# Nanobody replacements against a post-transcriptional regulator from Vagococcus carniphilus

The target is a post-transcriptional regulator from Vagococcus carniphilus.

Target sequence: MTKISRTKRWLLKSVVKDWLNNLASNGYQGVTENDVWEYLCEYRWKKSSPETIALIKEDIEKMTPNEFFDYQQMKAMMTNDCQNIDDLM

Starting nanobody, numbered sequentially along the chain: EVQLVESGGGLVQPGGSLRLSCVGSGRYFGVAVLGWYRQAPGQEPEFLARIFVGGGTKYADSVKGRFTISRDLAKSTVYLQMDYLKPEDTAVYYCNAKVGFRNINAWGQGTQVTVSS

Predicted starting complex, target first:
Amino acid sequence: MTKISRTKRWLLKSVVKDWLNNLASNGYQGVTENDVWEYLCEYRWKKSSPETIALIKEDIEKMTPNEFFDYQQMKAMMTNDCQNIDDLM
Amino acid sequence: EVQLVESGGGLVQPGGSLRLSCVGSGRYFGVAVLGWYRQAPGQEPEFLARIFVGGGTKYADSVKGRFTISRDLAKSTVYLQMDYLKPEDTAVYYCNAKVGFRNINAWGQGTQVTVSS
């Protein structure tokens, strides 16, 4: 799990907001900046993040909606597939 | 943050068709993995169909070719078209929405489907 400093998150706020605006324009509303940071830190950059602000910006800008939603769907299915019968109800 | 309300259940004859609707509210409906399940009296709940955020689908073997899941994101609605209904399809049908990055697992109240002559 990679941790990104509060300062870096602040500096990259507009990049994440732009990415989210594009996602919303494609009909996928409701995703927050914190959701994106969770994905980045817990999955995409699990082993390590890019070393500089410029490289982080480039990586976020090339991130696709499919990559983001593949992670979300994997998490959702792990909960469903491993749960007892009460979780289906 | 997701609430679901099923409708469209009722009494139908064997061989008939029925379309279930599930209207979602809340901001995460459009990014949820949506599904349909059913439970008959004295039986364990059964997965029927799932539609992923990107539009891909999965079906249980028991309903493949007879049931079709679809959605209308503009109306925040997921559908289950059920064709060639059999008495063994009689059950309460439930809509489900899962959002993994939020640990959201929302269920509707259920709608009764009865297939009987």

All structures and effects are computed rather than measured, with each effect drawn from a comparison of predicted interfaces.

## Round 1: V to Y at position 99

The first replacement is V to Y at position 99, in the binder's CDR3. V99 has no assignable contacts, because the starting nanobody cannot be placed reliably on the target.

Predicted affinity increases greatly, and this variant becomes the current lead. Y99 lies against target D35 and Q72 and hydrogen-bonds to D35. A broad ring carrying a donor for the carboxylate probably provides an anchor that valine cannot.

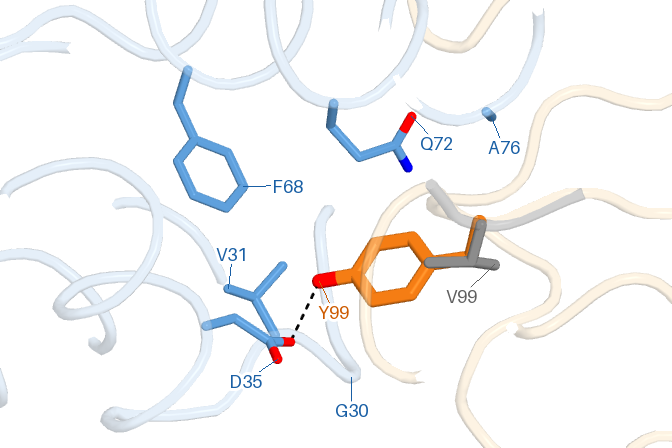
V to Y at position 99 near target D35 and Q72, with the old side chain gray, the new one orange and target residues blue. These views use one predicted model apiece and draw its polar contacts as dashes; a bond that most other predictions lack is treated as absent in the text.

## Round 2: Y to H at position 99

This round changes Y to H at position 99, where the tyrosine touches target D35 and Q72.

The variant is a far poorer predicted binder, so Y99 stays. The nanobody no longer has a well-defined position on the target. Histidine can donate a hydrogen bond, but its smaller ring may be unable to reach D35 while covering Q72.

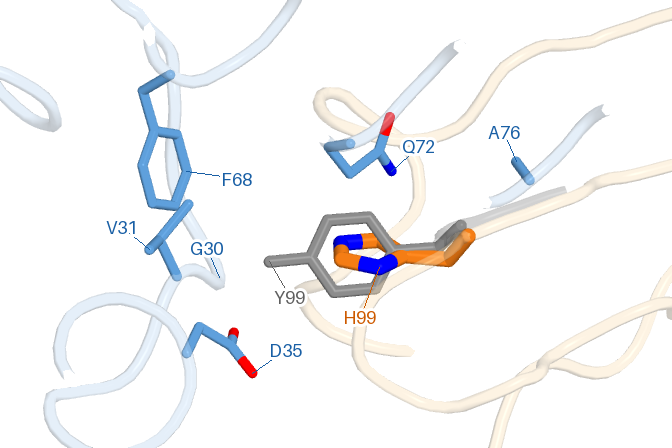
Y to H at position 99, shown with target D35, F68 and Q72.

## Round 3: V to Q at position 31

In CDR1, the replacement is V to Q at position 31. The valine rests against target Y28, V31 and F69, and its backbone hydrogen-bonds to target Q72.

The change is expected to reduce affinity sharply and is dropped. Q31 keeps those contacts and adds a hydrogen bond to the target Q29 backbone, but binder V33 loses target M77. A long polar side chain may crowd this hydrophobic patch and shift the loop.

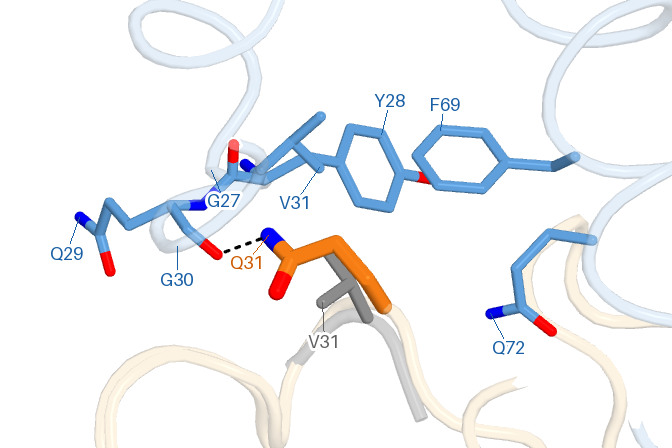
V to Q at position 31 beside target Y28, Q29, V31 and F69.

## Round 4: F to Q at position 101

F to Q at position 101 alters a CDR3 residue that touches target D35, E38, F68, Y71 and Q72.

Predicted affinity decreases, and the current lead keeps F101. Q101 hydrogen-bonds to target Q72 and the D35 backbone but loses E38 and F68. Binder R27 gains contacts with target G30 and T32, and binder Y28 bonds to D35. These additions apparently do not compensate for the lost nonpolar surface.

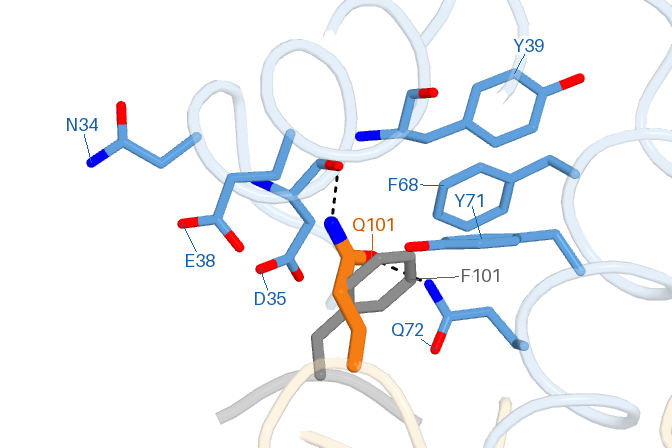
F to Q at position 101 among target D35, E38, F68, Y71 and Q72.

## Round 5: Y to N at position 99

Y to N at position 99 removes the ring that meets target Q72 and hydrogen-bonds to D35.

A much poorer predicted binder results, and it is set aside. The arrangement of the complex becomes uncertain, as with histidine. This suggests that a hydrogen-bond donor is insufficient without the reach and surface of a large side chain.

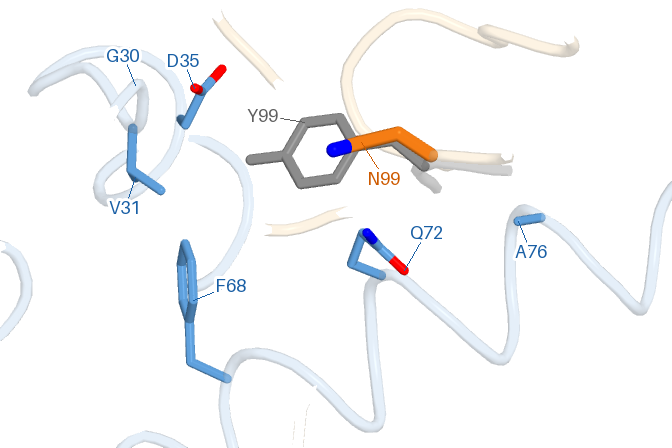
Y to N at position 99, with target V31, D35 and Q72 nearby.

## Round 6: R to A at position 50

The CDR2 replacement R to A at position 50 shortens a side chain that leans on target M77.

Predicted affinity is essentially unchanged, and the current lead retains R50. A50 makes no persistent contact with the target, and binder V31 loses touch with target V31. The arginine's contact with M77 therefore seems to contribute little.

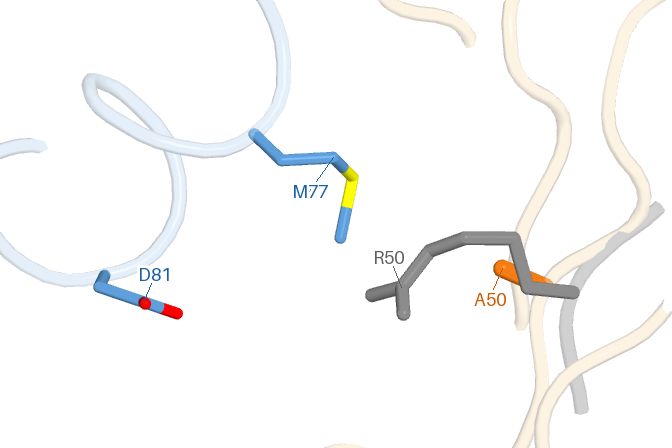
R to A at position 50 next to target M77 and D81.

## Round 7: Y to A at position 99

With Y to A at position 99, a methyl group takes the place of the tyrosine that engages target D35 and Q72.

This replacement is expected to reduce affinity and is not kept. A99 only grazes target Q72 and A76. Binder R27 and Y28 gain contacts with target T32 and D35, respectively, but binder V31, V33 and F101 all lose interactions. The ring probably steadies the surrounding interface. The contacts do not explain why alanine fares less poorly than histidine or asparagine.

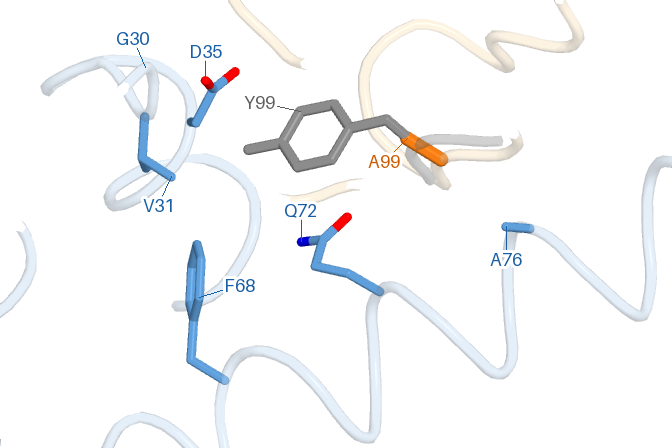
Y to A at position 99, drawn with target D35, Q72 and A76.

## Round 8: G to E at position 100

The next replacement is G to E at position 100, in CDR3. The glycine makes only glancing contact with target Q72, K75 and A76.

Predicted affinity decreases steeply, so G100 remains. E100 presses against those same residues, with no salt bridge to K75 evident. Binder V33, V53 and K98 lose target M77, Q73 and N80, respectively. The added side chain likely holds the nanobody away from the helix, and the loop may also need glycine's flexibility.

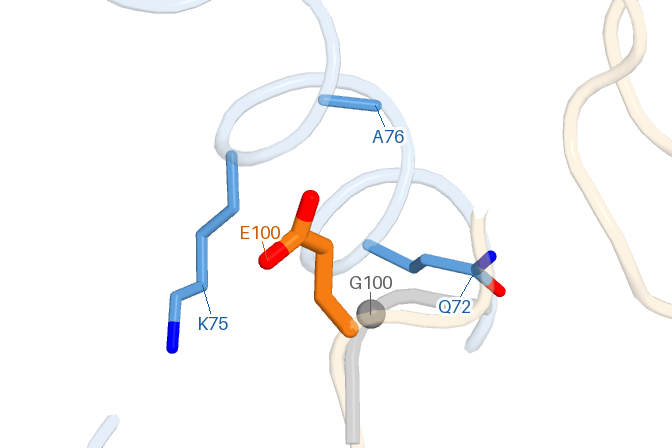
G to E at position 100 facing target Q72, K75 and A76.

## Round 9: K to R at position 98

K to R at position 98 preserves the positive charge of a CDR3 residue lying along target A76, M77 and N80.

The variant is a comparable predicted binder, and K98 stays in the current lead. R98 touches only M77. A long, flexible, charged side chain appears acceptable here even without the A76 and N80 contacts.

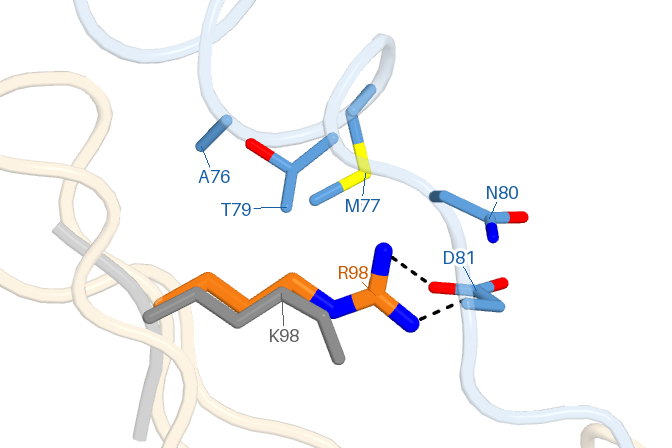
K to R at position 98 alongside target A76, M77 and N80.

## Round 10: Y to W at position 99

Y to W at position 99 enlarges the ring that contacts target D35 and Q72.

No appreciable change in affinity is expected, and tyrosine is retained. W99 keeps the D35 hydrogen bond and the Q72 contact while extending to target V31, F68 and F69. Binder R27 and Y28 gain contacts, whereas framework P45 loses target L88. Tyrosine and tryptophan each combine a large aromatic surface with a donor that reaches D35, which is probably what the site needs.

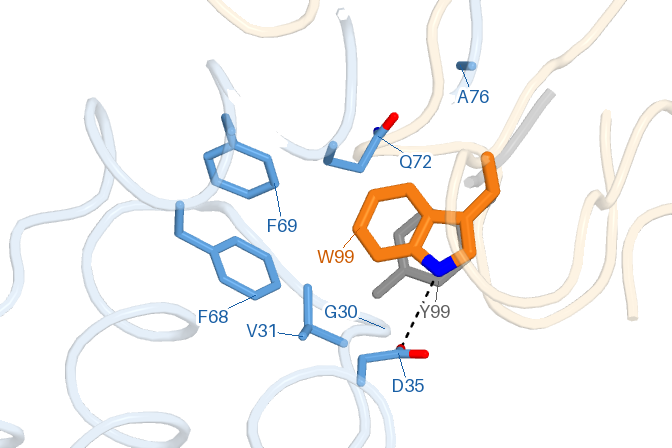
Y to W at position 99 among target V31, D35, F68, F69 and Q72.

## Round 11: V to S at position 31

V to S at position 31 puts a small polar residue where valine touches target Y28, V31 and F69.

Predicted affinity holds about level, leaving the current lead as it is. S31 keeps F69 and the backbone hydrogen bond to target Q72, and it exchanges the other hydrophobic contacts for a bond to the Q29 backbone. Binder P45 loses target L88. The exchange may be roughly even because serine, unlike glutamine, is too small to crowd the patch.

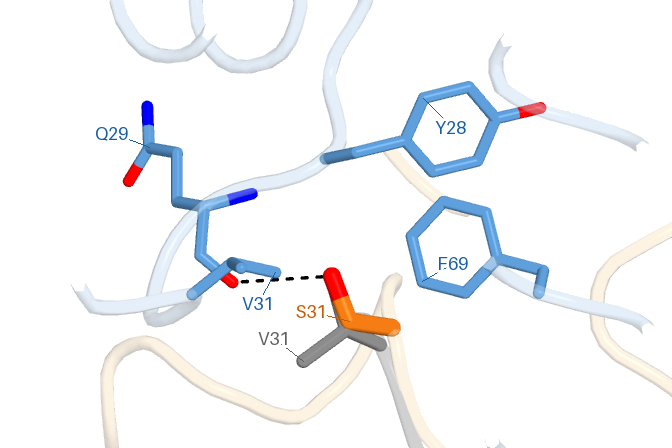
V to S at position 31 near target Y28, Q29, V31 and F69.

## Round 12: F to I at position 101

F to I at position 101 substitutes a branched aliphatic side chain for the ring set among target D35, E38, F68, Y71 and Q72.

The replacement is expected to enhance affinity, and the design with Y99 and I101 becomes the current lead. I101 touches the same residues. Binder R27 now hydrogen-bonds to the target G30 backbone and touches T32, while binder Y28 bonds to D35. Those gains also accompany Q101, so they cannot be the whole explanation. Isoleucine may let CDR1 settle while preserving the nonpolar contact that glutamine gives up.

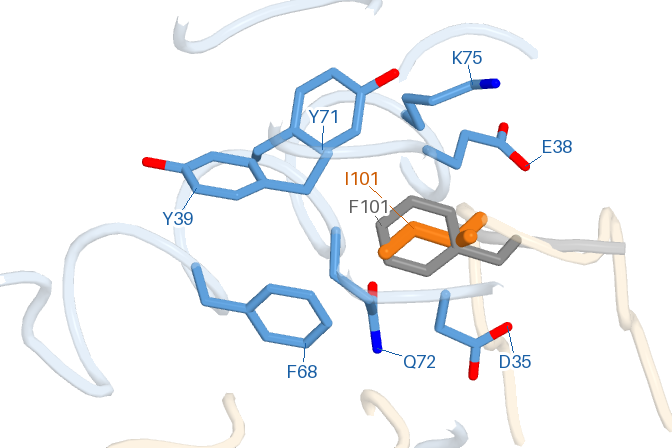
F to I at position 101, surrounded by target D35, E38, F68, Y71 and Q72.

## Round 13: V to W at position 53

In CDR2, the replacement is V to W at position 53. The valine sits against target Y28, F69 and Q73, with a backbone hydrogen bond to Q73.

The result is a poorer predicted binder, and V53 is kept. W53 preserves the hydrogen bond and the aromatic contacts but trades its close fit against Q73 for target P65 and N66. Binder Y37 also meets target D81. The indole may be too large for the space valine fills.

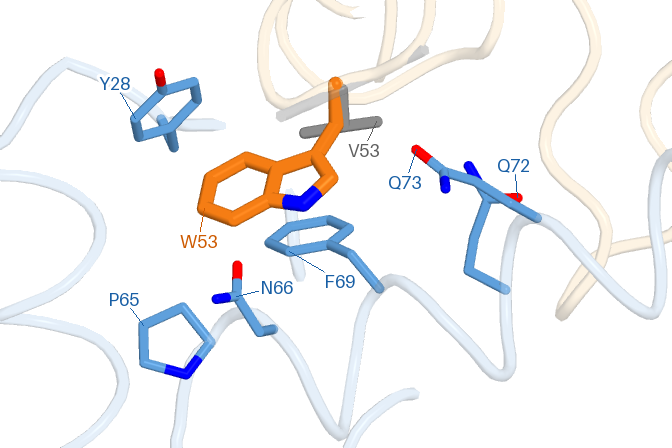
V to W at position 53 with target Y28, P65, N66, F69 and Q73.

## Round 14: K to F at position 98

K to F at position 98 introduces an aromatic ring where lysine touches target A76, M77 and N80.

Predicted affinity decreases by a wide margin, so the lysine stays. F98 keeps A76 but moves from M77 and N80 to K75 and T79, and binder Y37 gains target I85. Since arginine is tolerated without N80, the likelier causes are the ring's rigidity, the missing charge or the departure from M77.

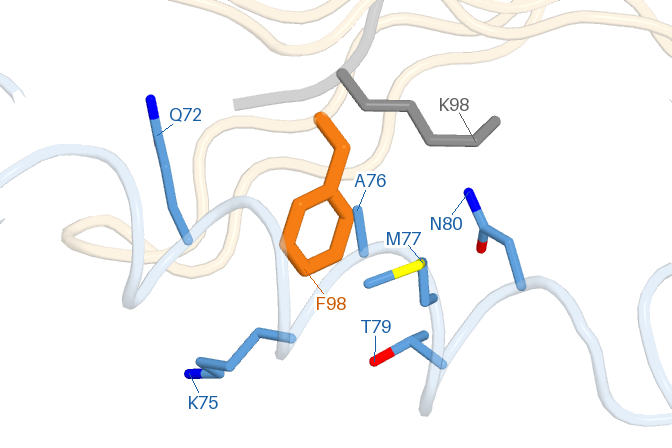
K to F at position 98 beside target K75, A76, M77, T79 and N80.

## Round 15: Y to A at position 99

Y to A at position 99 returns, now alongside I101. The tyrosine still touches target Q72 and hydrogen-bonds to D35.

This time the replacement is expected to reduce affinity severely, and it is discarded. No dependable binding arrangement emerges. With the smaller residue at position 101, the interface may rely even more on Y99.

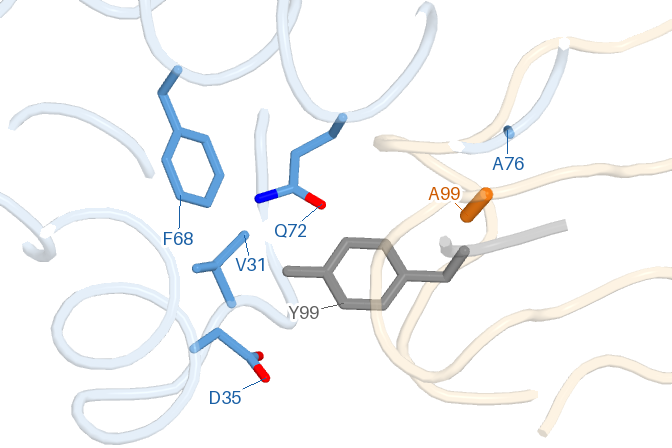
Y to A at position 99, shown near target D35, F68 and Q72.

## Round 16: F to L at position 52

F to L at position 52 changes a CDR2 residue whose only target contact is Q73.

The variant and the current lead are similar predicted binders, and F52 remains. L52 also touches Q73, although binder K98 loses target M77. The contact appears not to require an aromatic ring.

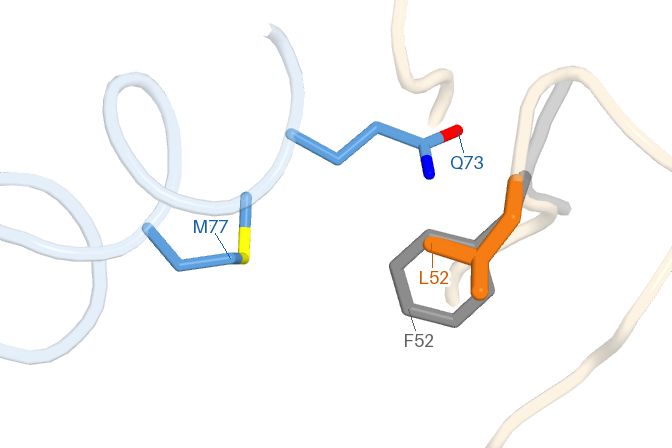
F to L at position 52 next to target Q73 and M77.

## Round 17: V to S at position 31

V to S at position 31 is repeated in the design carrying I101, where the valine again contacts target Y28, V31 and F69.

Here predicted affinity decreases, and valine is retained. S31 makes the same contacts as in round 11, but binder R27 and R102 lose their hydrogen bonds to the backbones of target G30 and N34, respectively. Valine may help support these bonds, which would explain why a previously neutral replacement now has a cost.

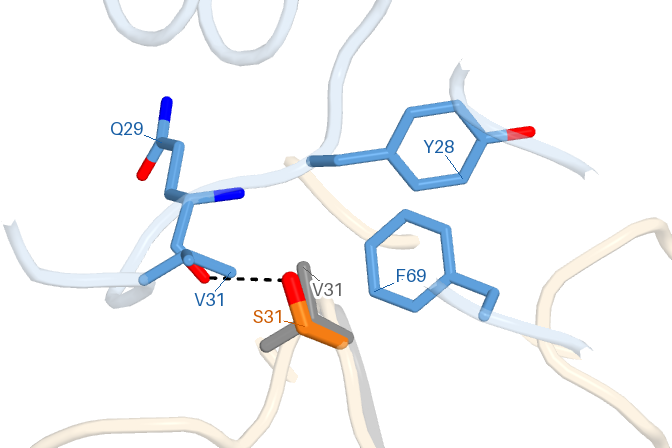
V to S at position 31, drawn with target Y28, Q29, V31 and F69.

## Round 18: I to Y at position 101

I to Y at position 101 restores a ring to the site formed by target D35, E38, F68, Y71 and Q72.

This variant is a poorer predicted binder, so I101 stays. Y101 additionally reaches target Y39 and hydrogen-bonds to the F68 backbone, while the binder R102 backbone bonds to E38. However, binder R27, Y28 and G100 lose their hydrogen bonds to target G30, D35 and Q72, respectively. As with phenylalanine, the bulkier side chain probably keeps nearby residues from seating well.

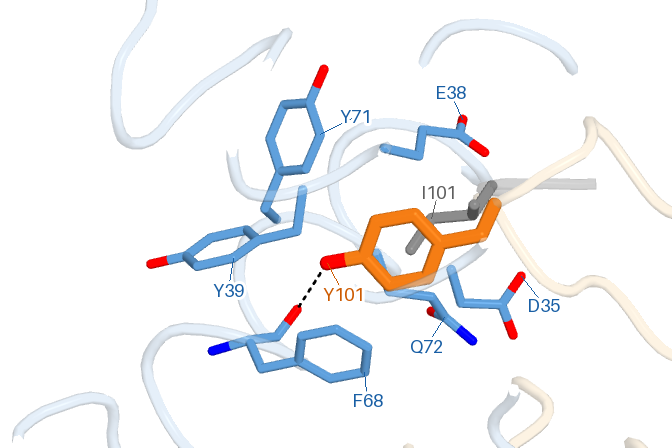
I to Y at position 101 among target D35, E38, Y39, F68, Y71 and Q72.

## Round 19: G to N at position 30

G to N at position 30 adds a side chain to a CDR1 residue that only brushes target Y28.

Predicted affinity increases, and the variant becomes the current lead. N30 hydrogen-bonds to the backbone of target G27. Its short amide likely suits the exposed backbone of this loop, adding a bond without much bulk.

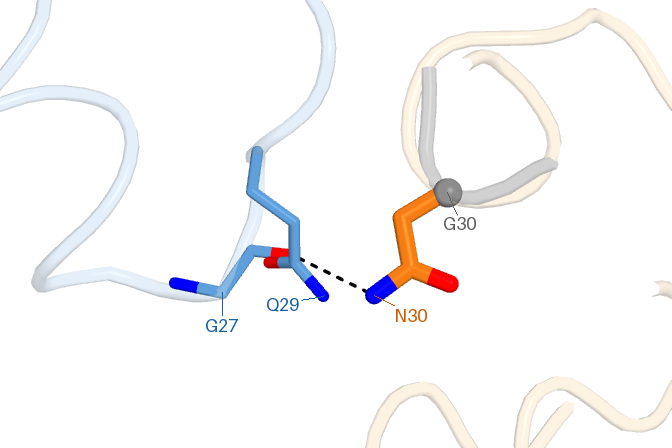
G to N at position 30 near target G27 and Q29.

## The resulting design

The best design overall carries N30, Y99 and I101. It is a far better predicted binder than the starting nanobody, and its interface is modelled with confidence.

Final sequence: EVQLVESGGGLVQPGGSLRLSCVGSGRYFNVAVLGWYRQAPGQEPEFLARIFVGGGTKYADSVKGRFTISRDLAKSTVYLQMDYLKPEDTAVYYCNAKYGIRNINAWGQGTQVTVSS

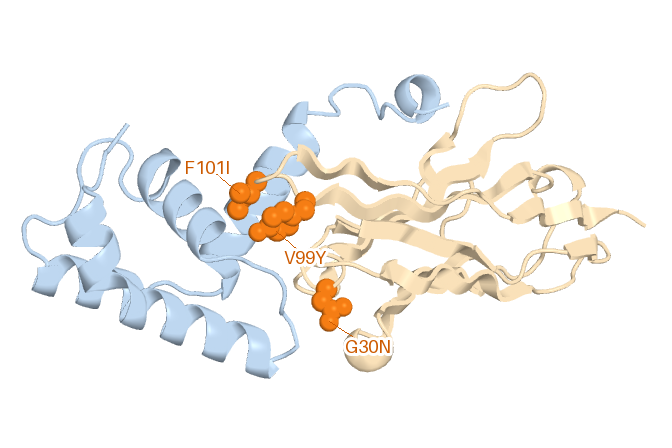
The final complex, with the target pale blue, the binder pale orange and side chains that differ from the start as orange spheres.

## What the target wants from a binder

The predictions favor an interface centered on CDR3, against the target helices bearing D35, E38 and F68 to Q72. Binder position 99 needs a large aromatic donor for D35, either tyrosine or tryptophan. Glycine is preferred to glutamate at position 100, and compact, nonpolar isoleucine does best at 101. Position 98 accepts lysine or arginine. Binder R102 forms salt bridges with target D35 and E38, although its contribution is untested.

Around this center, the predictions favor valine at binder positions 31 and 53, both against target Y28 and F69, and asparagine at 30 for the backbone of target G27. Positions 50 and 52 tolerate the smaller residues tried.

The replacements to avoid are smaller side chains at 99, glutamate at 100, glutamine or aromatic rings at 101, polar residues at 31, and bulky rings at 53 or 98. An added local contact often brings no predicted gain, especially when interactions elsewhere in the interface are lost.